Mutating an antibody against a WYL domain protein

A tryptophan lies on a strand of the binding site in this target, a WYL domain-containing protein from Alphaproteobacteria, amid charged residues from nearby strands, helices and loops. The binder is an antibody Fv. Every structure and outcome here is a computed prediction, and no binding has been measured.

Target: MDTIRQGCWREEAVAIGYVDKAGASTERTILPLAITYLDRNLMVLAWCRLREAFRMFEANRISKAQLAGERFRPRRAGLLRSYLAQLQARQR

Starting binder: VH: QVQLVQSGAEVKKPGASVKVSCKASGYTFQYQLIHWVRQAPGQGLEWIGEFFPGDGISNYNEKFKSKATMTVDTSTNTAYMELSSLRSEDTAVYYCASPFESGGEPRTIYWGQGTLVTVSS VL: DIQMTQSPSSLSASVGDRVTITCSASSSISFLYWYQQKPGKAPKLLIYDTSNLASGVPSRFSGSGSGTDYTFTISSLQPEDIATYYCQQRLFGIITFGQGTKVEIK

Computed backbone of the complex, before any changes:
Amino acid sequence: MDTIRQGCWREEAVAIGYVDKAGASTERTILPLAITYLDRNLMVLAWCRLREAFRMFEANRISKAQLAGERFRPRRAGLLRSYLAQLQARQR
Amino acid sequence: QVQLVQSGAEVKKPGASVKVSCKASGYTFQYQLIHWVRQAPGQGLEWIGEFFPGDGISNYNEKFKSKATMTVDTSTNTAYMELSSLRSEDTAVYYCASPFESGGEPRTIYWGQGTLVTVSS
Amino acid sequence: DIQMTQSPSSLSASVGDRVTITCSASSSISFLYWYQQKPGKAPKLLIYDTSNLASGVPSRFSGSGSGTDYTFTISSLQPEDIATYYCQQRLFGIITFGQGTKVEIK
């Protein structure tokens, strides 16, 4: 979790291990945008390079995290704005 | 080691269908996106769509939704794209491509060698 | 759909010249990619996420931009850089390419 928070603050890509609900383990790079609490779960809002899409990741399913040493473009504030707009459009 | 090997060139009549294959090796097929892209002779690149083998979710370019059908066979690590109701303007080289993601590494995209589909009267 | 317009459509330059290609989107986009394609070959990724070099790409290639206006630069053109270059955007699950820019040596 501290690594993800550093990724948000530093605007740096993070390599994560992630275990989905079916138990499949994958490795991917994310561009972490925000950390929030949803339905008693800590959630990471990010751009997922594996899916080439915005996603929410359950923090308790992140098996490992490492800063990738690459600052991301475009910048976090703009990406987060885009994601939130996308979520709002889906709820309408 | 990563390879995408496509099926051979095809010559078809207008109105026919064609199915192009893309066999993947050297990575875990179900954990990477597959894109399909075409290029008509002397023209630019057009994105047809993408498919994620792990969950079967696809996204198509609206232009190709009634033309192309993407499928996969995870037992053979092969992606397929079927084109229906072929017309002369569908003559193009068709590529599969996989943006390889392994966590923390610089991005790499692997491309198939291309499959020429010729549609002629 | 977002349209991507590259400029120029073609150019000729000498070895060692700085080459600049622009890519304009019809509306604001988040991610931009640059590809190199040589005749008879599949495209090759050069730049991802606006400014990041893809694996194995020489540092003479660079990208910049935001919003609707993006730039690709070759700082010192080499003979092996003769190719057609494409920009590509991704927004809301949709991918579009620019029309391409052919680069030739004088």

Numbering runs sequentially along each chain. Binder residues are marked heavy-chain or light-chain, and all others belong to the target. Each round mutates the incumbent, the best design so far.

1. Q: Heavy-chain Tyr31 (CDR-H1) rests on Thr26, and heavy-chain Gly54 (CDR-H2) has no steady contact. Light-chain Arg90 (CDR-L3) touches Trp47 and forms a salt bridge with Glu52. Is heavy-chain Y31G/G54E with light-chain R90K predicted to weaken the interaction? A: No, the modelled interaction tightens, and all three mutations carry forward. The lysine keeps the salt bridge but leaves Trp47, the glycine only grazes Leu50, and the glutamate sits near like-charged Asp20. These contacts do not explain the gain.

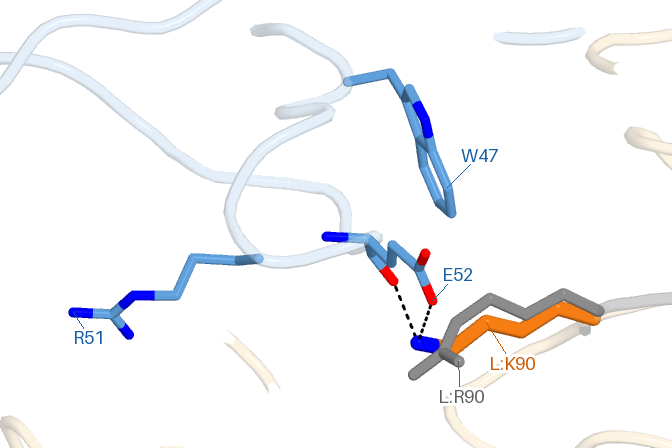
Light-chain R90K beside Trp47, Arg51 and Glu52, with the old side chain gray, the new one orange and target residues blue. The close-ups each come from a single predicted structure, whose polar contacts are dashed; the description keeps to bonds found in a majority of the models.

2. Q: Heavy-chain His35 (CDR-H1) hydrogen-bonds to Glu52, which light-chain Lys90 also holds. Light-chain Phe31 (CDR-L1) lies against Leu31, Trp47, Pro74 and Leu79. Would I regret ordering heavy-chain H35Y with light-chain F31L/K90R? A: Probably; predicted binding gets worse. The arginine regains Trp47, but the tyrosine loses the hydrogen bond and the leucine misses Leu31. The smaller side chain may cover this hydrophobic patch less well.

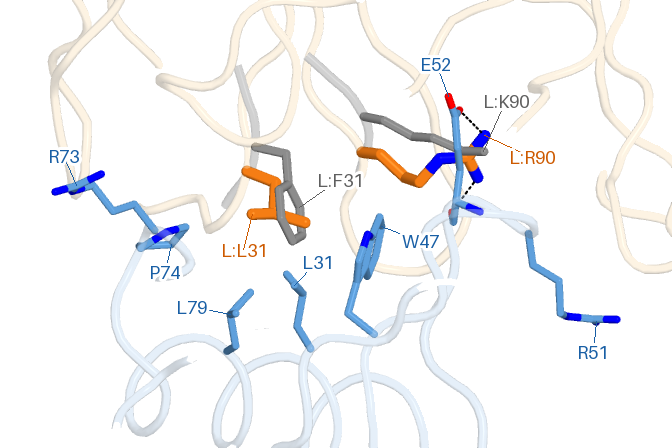
Light-chain F31L/K90R with Leu31, Trp47, Glu52, Pro74 and Leu79.

3. Q: Heavy-chain Phe52 (CDR-H2) leans on Leu50 and Arg51. Heavy-chain Arg107 (CDR-H3) bonds to Glu52 and the Arg49 backbone. What is the expected outcome of heavy-chain F52D/R107L? A: Binding is likely improved, and this becomes the incumbent. The pose shifts: the aspartate forms salt bridges with Arg51 and Arg55, and the leucine meets Leu50. Heavy-chain Glu54 gains Arg28, while heavy-chain His35 and Glu50 leave Glu52, ending a like-charge encounter for the latter. Better charge matching plausibly helps, though neither mutation is tested alone.

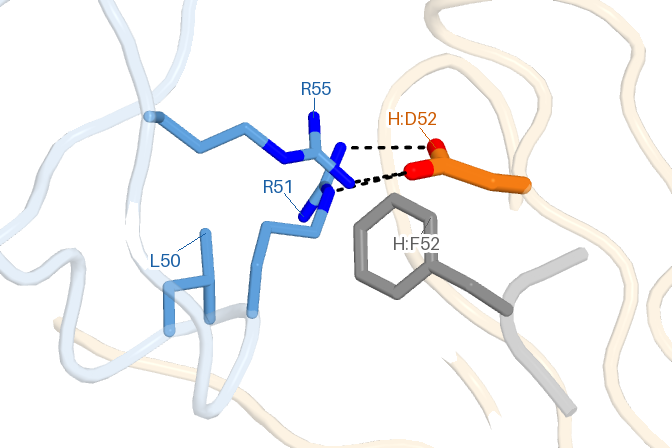
Heavy-chain F52D with Leu50, Arg51 and Arg55.

4. Q: Heavy-chain Gly31 now hydrogen-bonds to Arg51 through its backbone, and heavy-chain Ser102 (CDR-H3) brushes Glu27. Is heavy-chain G31E/S102K predicted to weaken the interaction? A: Yes, greatly, and the model cannot place the binder reliably. The new charges look complementary to those neighbours, but a side chain replacing the glycine may crowd the backbone's approach to Arg51.

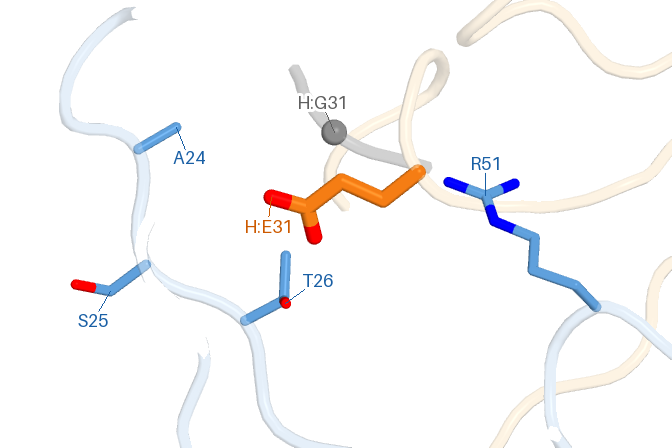
Heavy-chain G31E with Ala24, Ser25, Thr26 and Arg51.

5. Q: Heavy-chain Asp52 pairs with Arg51 and Arg55, heavy-chain Phe100 (CDR-H3) skims Leu50, and light-chain Tyr33 (CDR-L1) rests against Glu52. Would I regret heavy-chain D52S/F100N with light-chain Y33L? A: Very probably; predicted binding is far worse. The serine hardly reaches Arg51, and the other two make no lasting contact. Heavy-chain Glu54 also loses Arg28 and Arg55, so a broken charge network is a likely contributor.

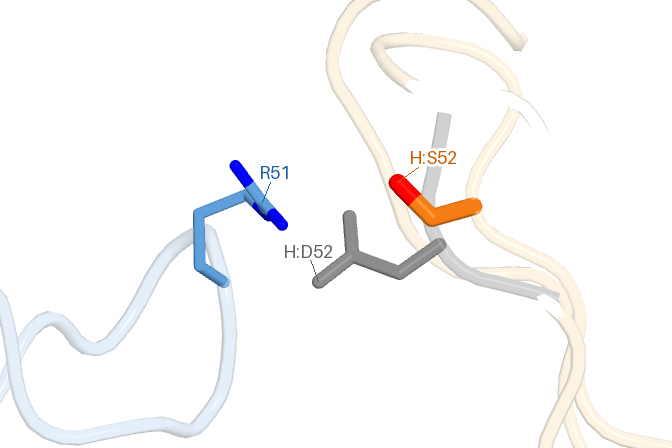
Heavy-chain D52S near Arg51, with the old binder laid onto the new pose.

6. Q: In the light chain, Tyr33 touches Glu52, Ser51 (CDR-L2) grazes Arg73, and Leu91 (CDR-L3) lies against Gln86. What is the forecast for light-chain Y33F/S51L/L91Y? A: Binding is likely severely impaired, and no dependable pose emerges. One mutation removes a hydroxyl and two add bulk, but there are no contacts to show which matters.

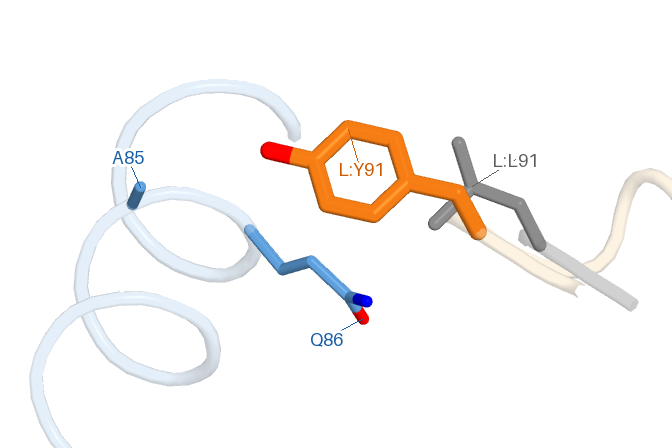
Light-chain L91Y with Ala85 and Gln86.

7. Q: Heavy-chain Ser58 (CDR-H2) has no steady partner, and the backbone of heavy-chain Gly103 (CDR-H3) hydrogen-bonds to Glu27. Is heavy-chain S58T/G103F predicted to weaken the interaction? A: Yes, it weakens in the model. The threonine makes no steady contact either. The phenylalanine keeps the backbone bond and spreads across Ala15, Ile16, Glu27, Lys64 and Gln66. Elsewhere, heavy-chain Gln30 loses Ala24, light-chain Gln88 loses Glu52, and light-chain Phe92 loses Arg90, so the added packing may come at the expense of the wider fit.

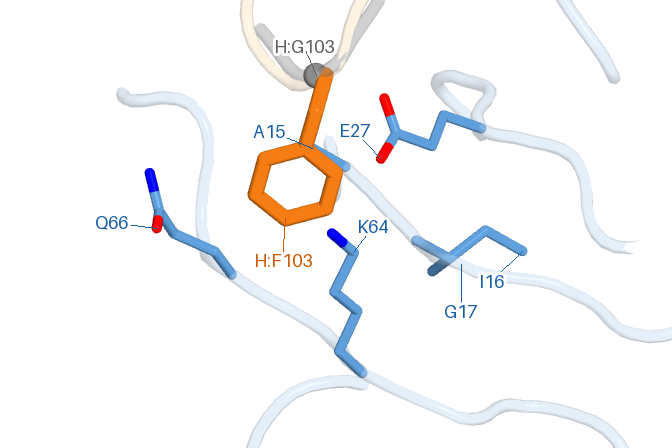
Heavy-chain G103F with Ala15, Ile16, Glu27, Lys64 and Gln66.

8. Q: Heavy-chain Glu54, though near Asp20, forms salt bridges with Arg28, Arg51 and Arg55. Light-chain Asp49 (CDR-L2) pairs with Arg49 and hydrogen-bonds to Trp47, while light-chain Tyr33 touches Glu52. Would I regret heavy-chain E54S with light-chain Y33L/D49G? A: Very probably; predicted binding falls steeply, leaving the pose uncertain. Removing two carboxylates from an arginine-rich face is a plausible cause, although the tyrosine goes too.

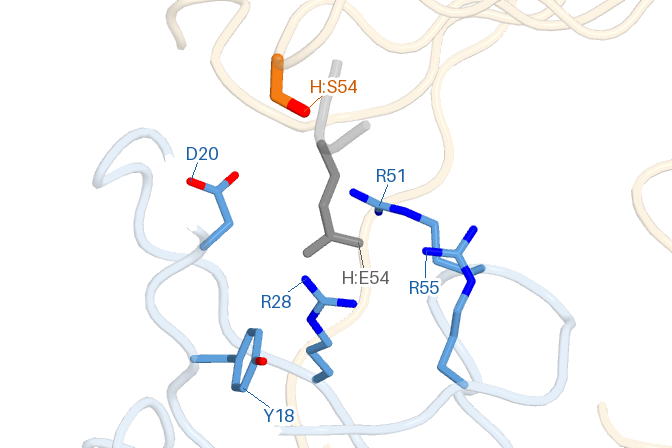
Heavy-chain E54S with Asp20, Arg28, Arg51 and Arg55, the variant laid onto the earlier design's pose.

9. Q: Heavy-chain Glu54 holds its three arginines, and light-chain Phe92 (CDR-L3) sits against Gln86 and Arg90 on a helix. What is expected of heavy-chain E54P with light-chain F92Y? A: Binding is likely far poorer than the incumbent's. The proline touches only Asp20, the tyrosine keeps only Gln86, and heavy-chain Glu101 lets go of Leu50. Relieving the repulsion with Asp20 apparently cannot repay the lost salt bridges and packing.

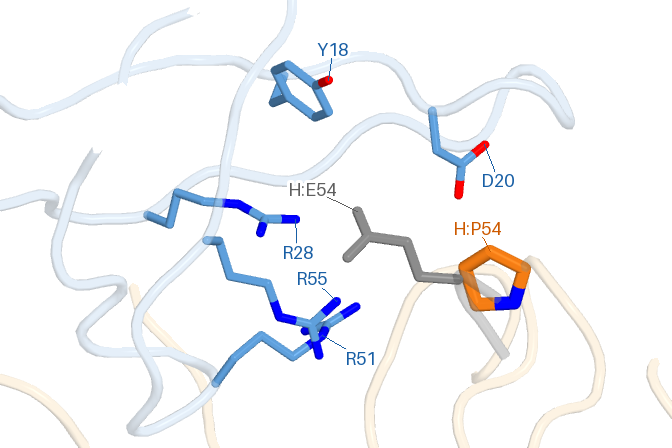
Heavy-chain E54P with Asp20, Arg28, Arg51 and Arg55.

10. Q: Heavy-chain Ser102 lightly touches Glu27, and light-chain Asp49 bonds to Trp47 and Arg49. Is heavy-chain S102H with light-chain D49Q predicted to weaken the interaction? A: Yes, by a wide margin. The histidine finds no steady partner, and the neutral glutamine still touches Arg49 but loses both bonds. Heavy-chain Glu101 takes up a salt bridge with Arg49, seemingly without compensating. A short, charged side chain probably suits the spot beside Trp47.

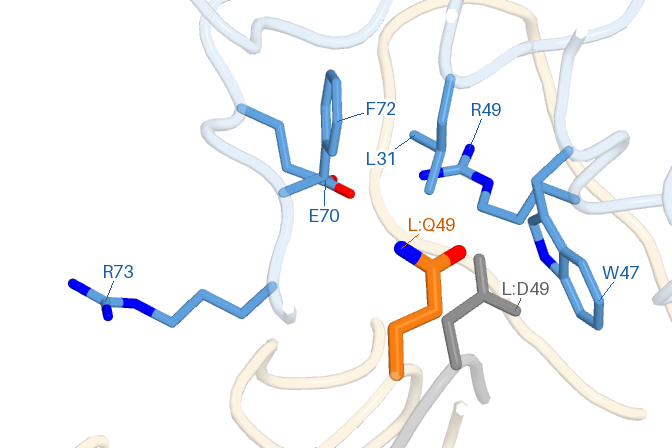
Light-chain D49Q with Trp47, Arg49, Glu70 and Arg73.

11. Q: In the light chain, Phe31 covers the Trp47 patch, Tyr33 meets Glu52, and framework Tyr48 lies along Arg49. Would I regret light-chain F31I/Y33L/Y48F? A: Very probably; predicted binding is much worse, with no trustworthy pose. Two rings become branched aliphatic chains and the third loses its hydroxyl. Hydrophobicity alone may not replace flat aromatic faces, but the individual effects are unresolved.

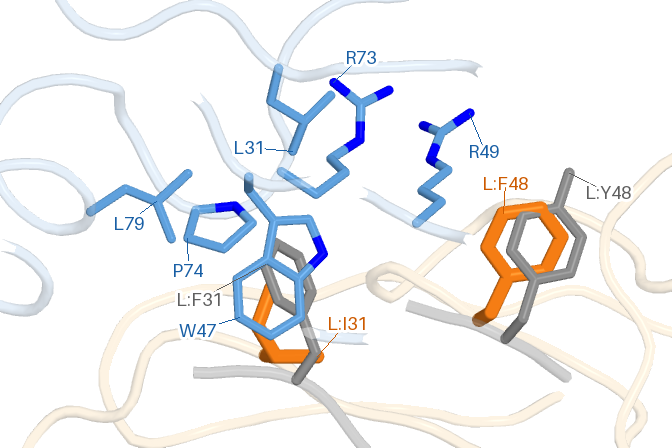
Light-chain F31I/Y48F with Leu31, Trp47, Arg49, Pro74 and Leu79.

12. Q: Heavy-chain Leu33 (CDR-H1) presses against Arg51, light-chain Phe31 covers its hydrophobic patch, and light-chain Ile95 (CDR-L3) just reaches Glu52. What is the forecast for heavy-chain L33I with light-chain F31L/I95N? A: Binding is likely greatly impaired, and the model settles on no clear pose. Light-chain F31L still had a pose in round 2, so the other mutations or the changed background probably contribute.

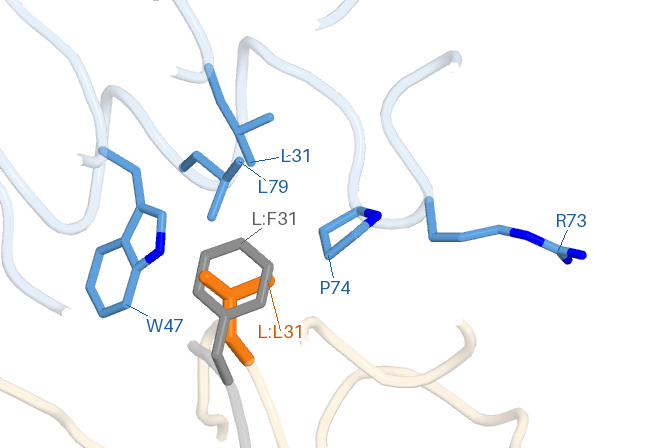
Light-chain F31L with Leu31, Trp47, Arg73, Pro74 and Leu79.

13. Q: Heavy-chain Gly31 and Gly103 make backbone hydrogen bonds to Arg51 and Glu27, respectively. Is heavy-chain G31D/G103P predicted to weaken the interaction? A: Yes, sharply, and the binder's placement becomes unreliable. As in round 4, an acid replaces the CDR-H1 glycine and may crowd its surroundings. Proline also restricts the backbone and has no amide hydrogen to donate, so this round alone cannot separate the two.

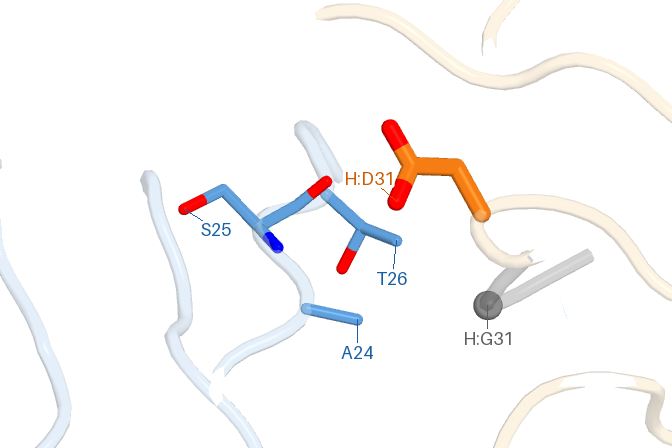
Heavy-chain G31D with Ala24, Ser25 and Thr26, the variant laid onto the earlier design's pose.

14. Q: Light-chain Leu91 touches Gln86, and light-chain Phe92 touches both Gln86 and Arg90. Would I regret light-chain L91S/F92M? A: No, predicted binding improves, and this becomes the incumbent. The serine only brushes Gln86, while the methionine keeps both partners. No contact is gained, so the reason is unclear; a smaller neighbour and a flexible side chain may fit the helix more comfortably.

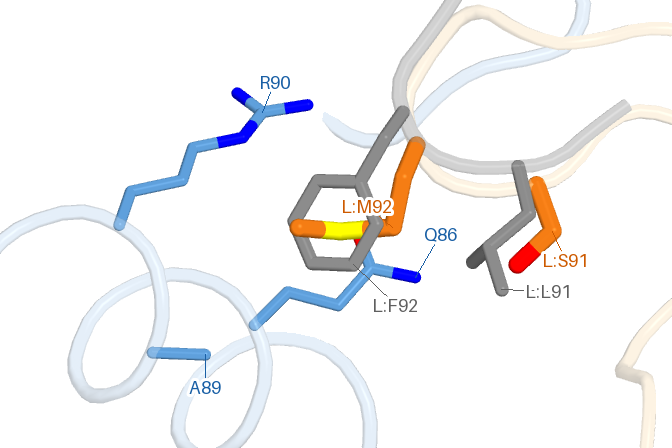
Light-chain L91S/F92M with Gln86, Ala89 and Arg90.

15. Q: Heavy-chain Thr108 (CDR-H3) has no steady contact, and light-chain Asn52 (CDR-L2) hydrogen-bonds to Glu70 in a loop. What is expected of heavy-chain T108Y with light-chain N52K? A: Binding is likely much impaired. The tyrosine finds no partner, and the lysine touches Glu70 without a hydrogen bond or salt bridge. Heavy-chain Glu50 returns to like-charged Glu52, and heavy-chain Gly103 loses its bond to Glu27, suggesting that the disturbance spreads across the interface.

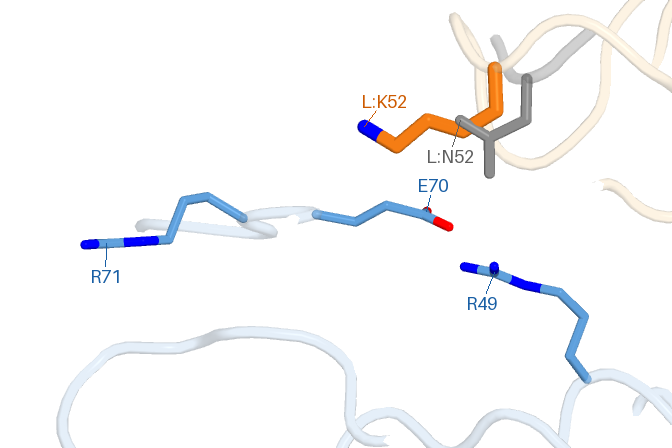
Light-chain N52K with Arg49, Glu70 and Arg71.

16. Q: Heavy-chain Pro53 (CDR-H2) makes no steady contact, and heavy-chain Gly103 bonds to Glu27 through its backbone. Is heavy-chain P53A/G103P predicted to weaken the interaction? A: No, the modelled interaction is essentially unaffected, and the incumbent stays. The alanine has no partner, and the proline trades the hydrogen bond for packing against Glu27. That bond seems dispensable, which points to heavy-chain G31D as the likelier problem in round 13, although the backgrounds differ.

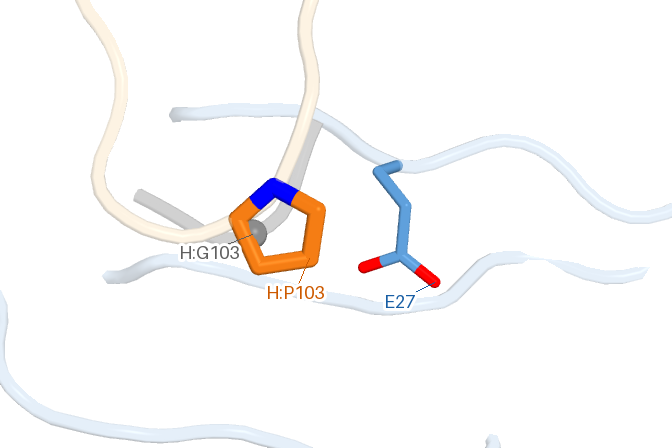
Heavy-chain G103P with Glu27.

The best design comes from round 14 and is predicted to bind far better than the start, with a confidently modelled interface. It carries heavy-chain Y31G/F52D/G54E/R107L and light-chain R90K/L91S/F92M.

Final binder: VH: QVQLVQSGAEVKKPGASVKVSCKASGYTFQGQLIHWVRQAPGQGLEWIGEFDPEDGISNYNEKFKSKATMTVDTSTNTAYMELSSLRSEDTAVYYCASPFESGGEPLTIYWGQGTLVTVSS VL: DIQMTQSPSSLSASVGDRVTITCSASSSISFLYWYQQKPGKAPKLLIYDTSNLASGVPSRFSGSGSGTDYTFTISSLQPEDIATYYCQQKSMGIITFGQGTKVEIK

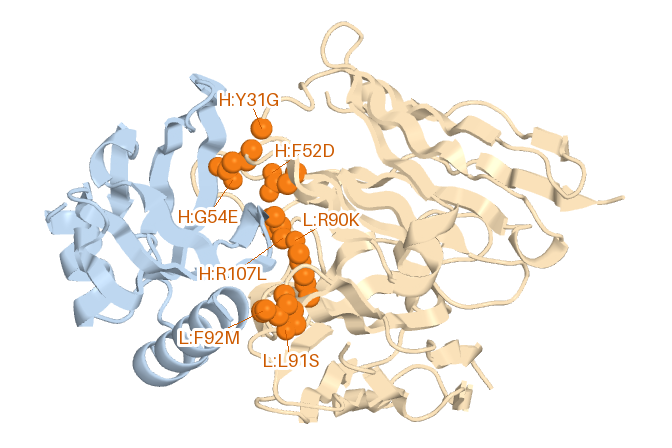
The whole final complex, with the target pale blue, the binder pale orange and side chains that differ from the start as orange spheres.

What does this target want? Since every round combines mutations, preferences at single positions are inferences. Above all, the predictions favor acids facing its arginines: heavy-chain Asp52 and Glu54 at the cluster of Arg28, Arg51 and Arg55, and light-chain Asp49 beside Arg49 and Trp47. Heavy-chain Glu101, never mutated, hydrogen-bonds to Thr29 and the Leu50 backbone. Heavy-chain position 31 seems best left as glycine, with its backbone free to reach Arg51.

In the light chain, the predictions favor aromatic Phe31 on the hydrophobic patch, Tyr33 and Lys90 at the target's Glu52, and Asn52 hydrogen-bonding to the target's Glu70. Small Ser91 with flexible Met92 suits the helix bearing the target's Gln86 and Arg90.

They disfavor designs that neutralize those acids, replace those light-chain rings, put an acid at heavy-chain 31, or add large side chains at heavy-chain 102, 103 or 108. An opposite charge nearby or some extra packing does not by itself improve predicted binding.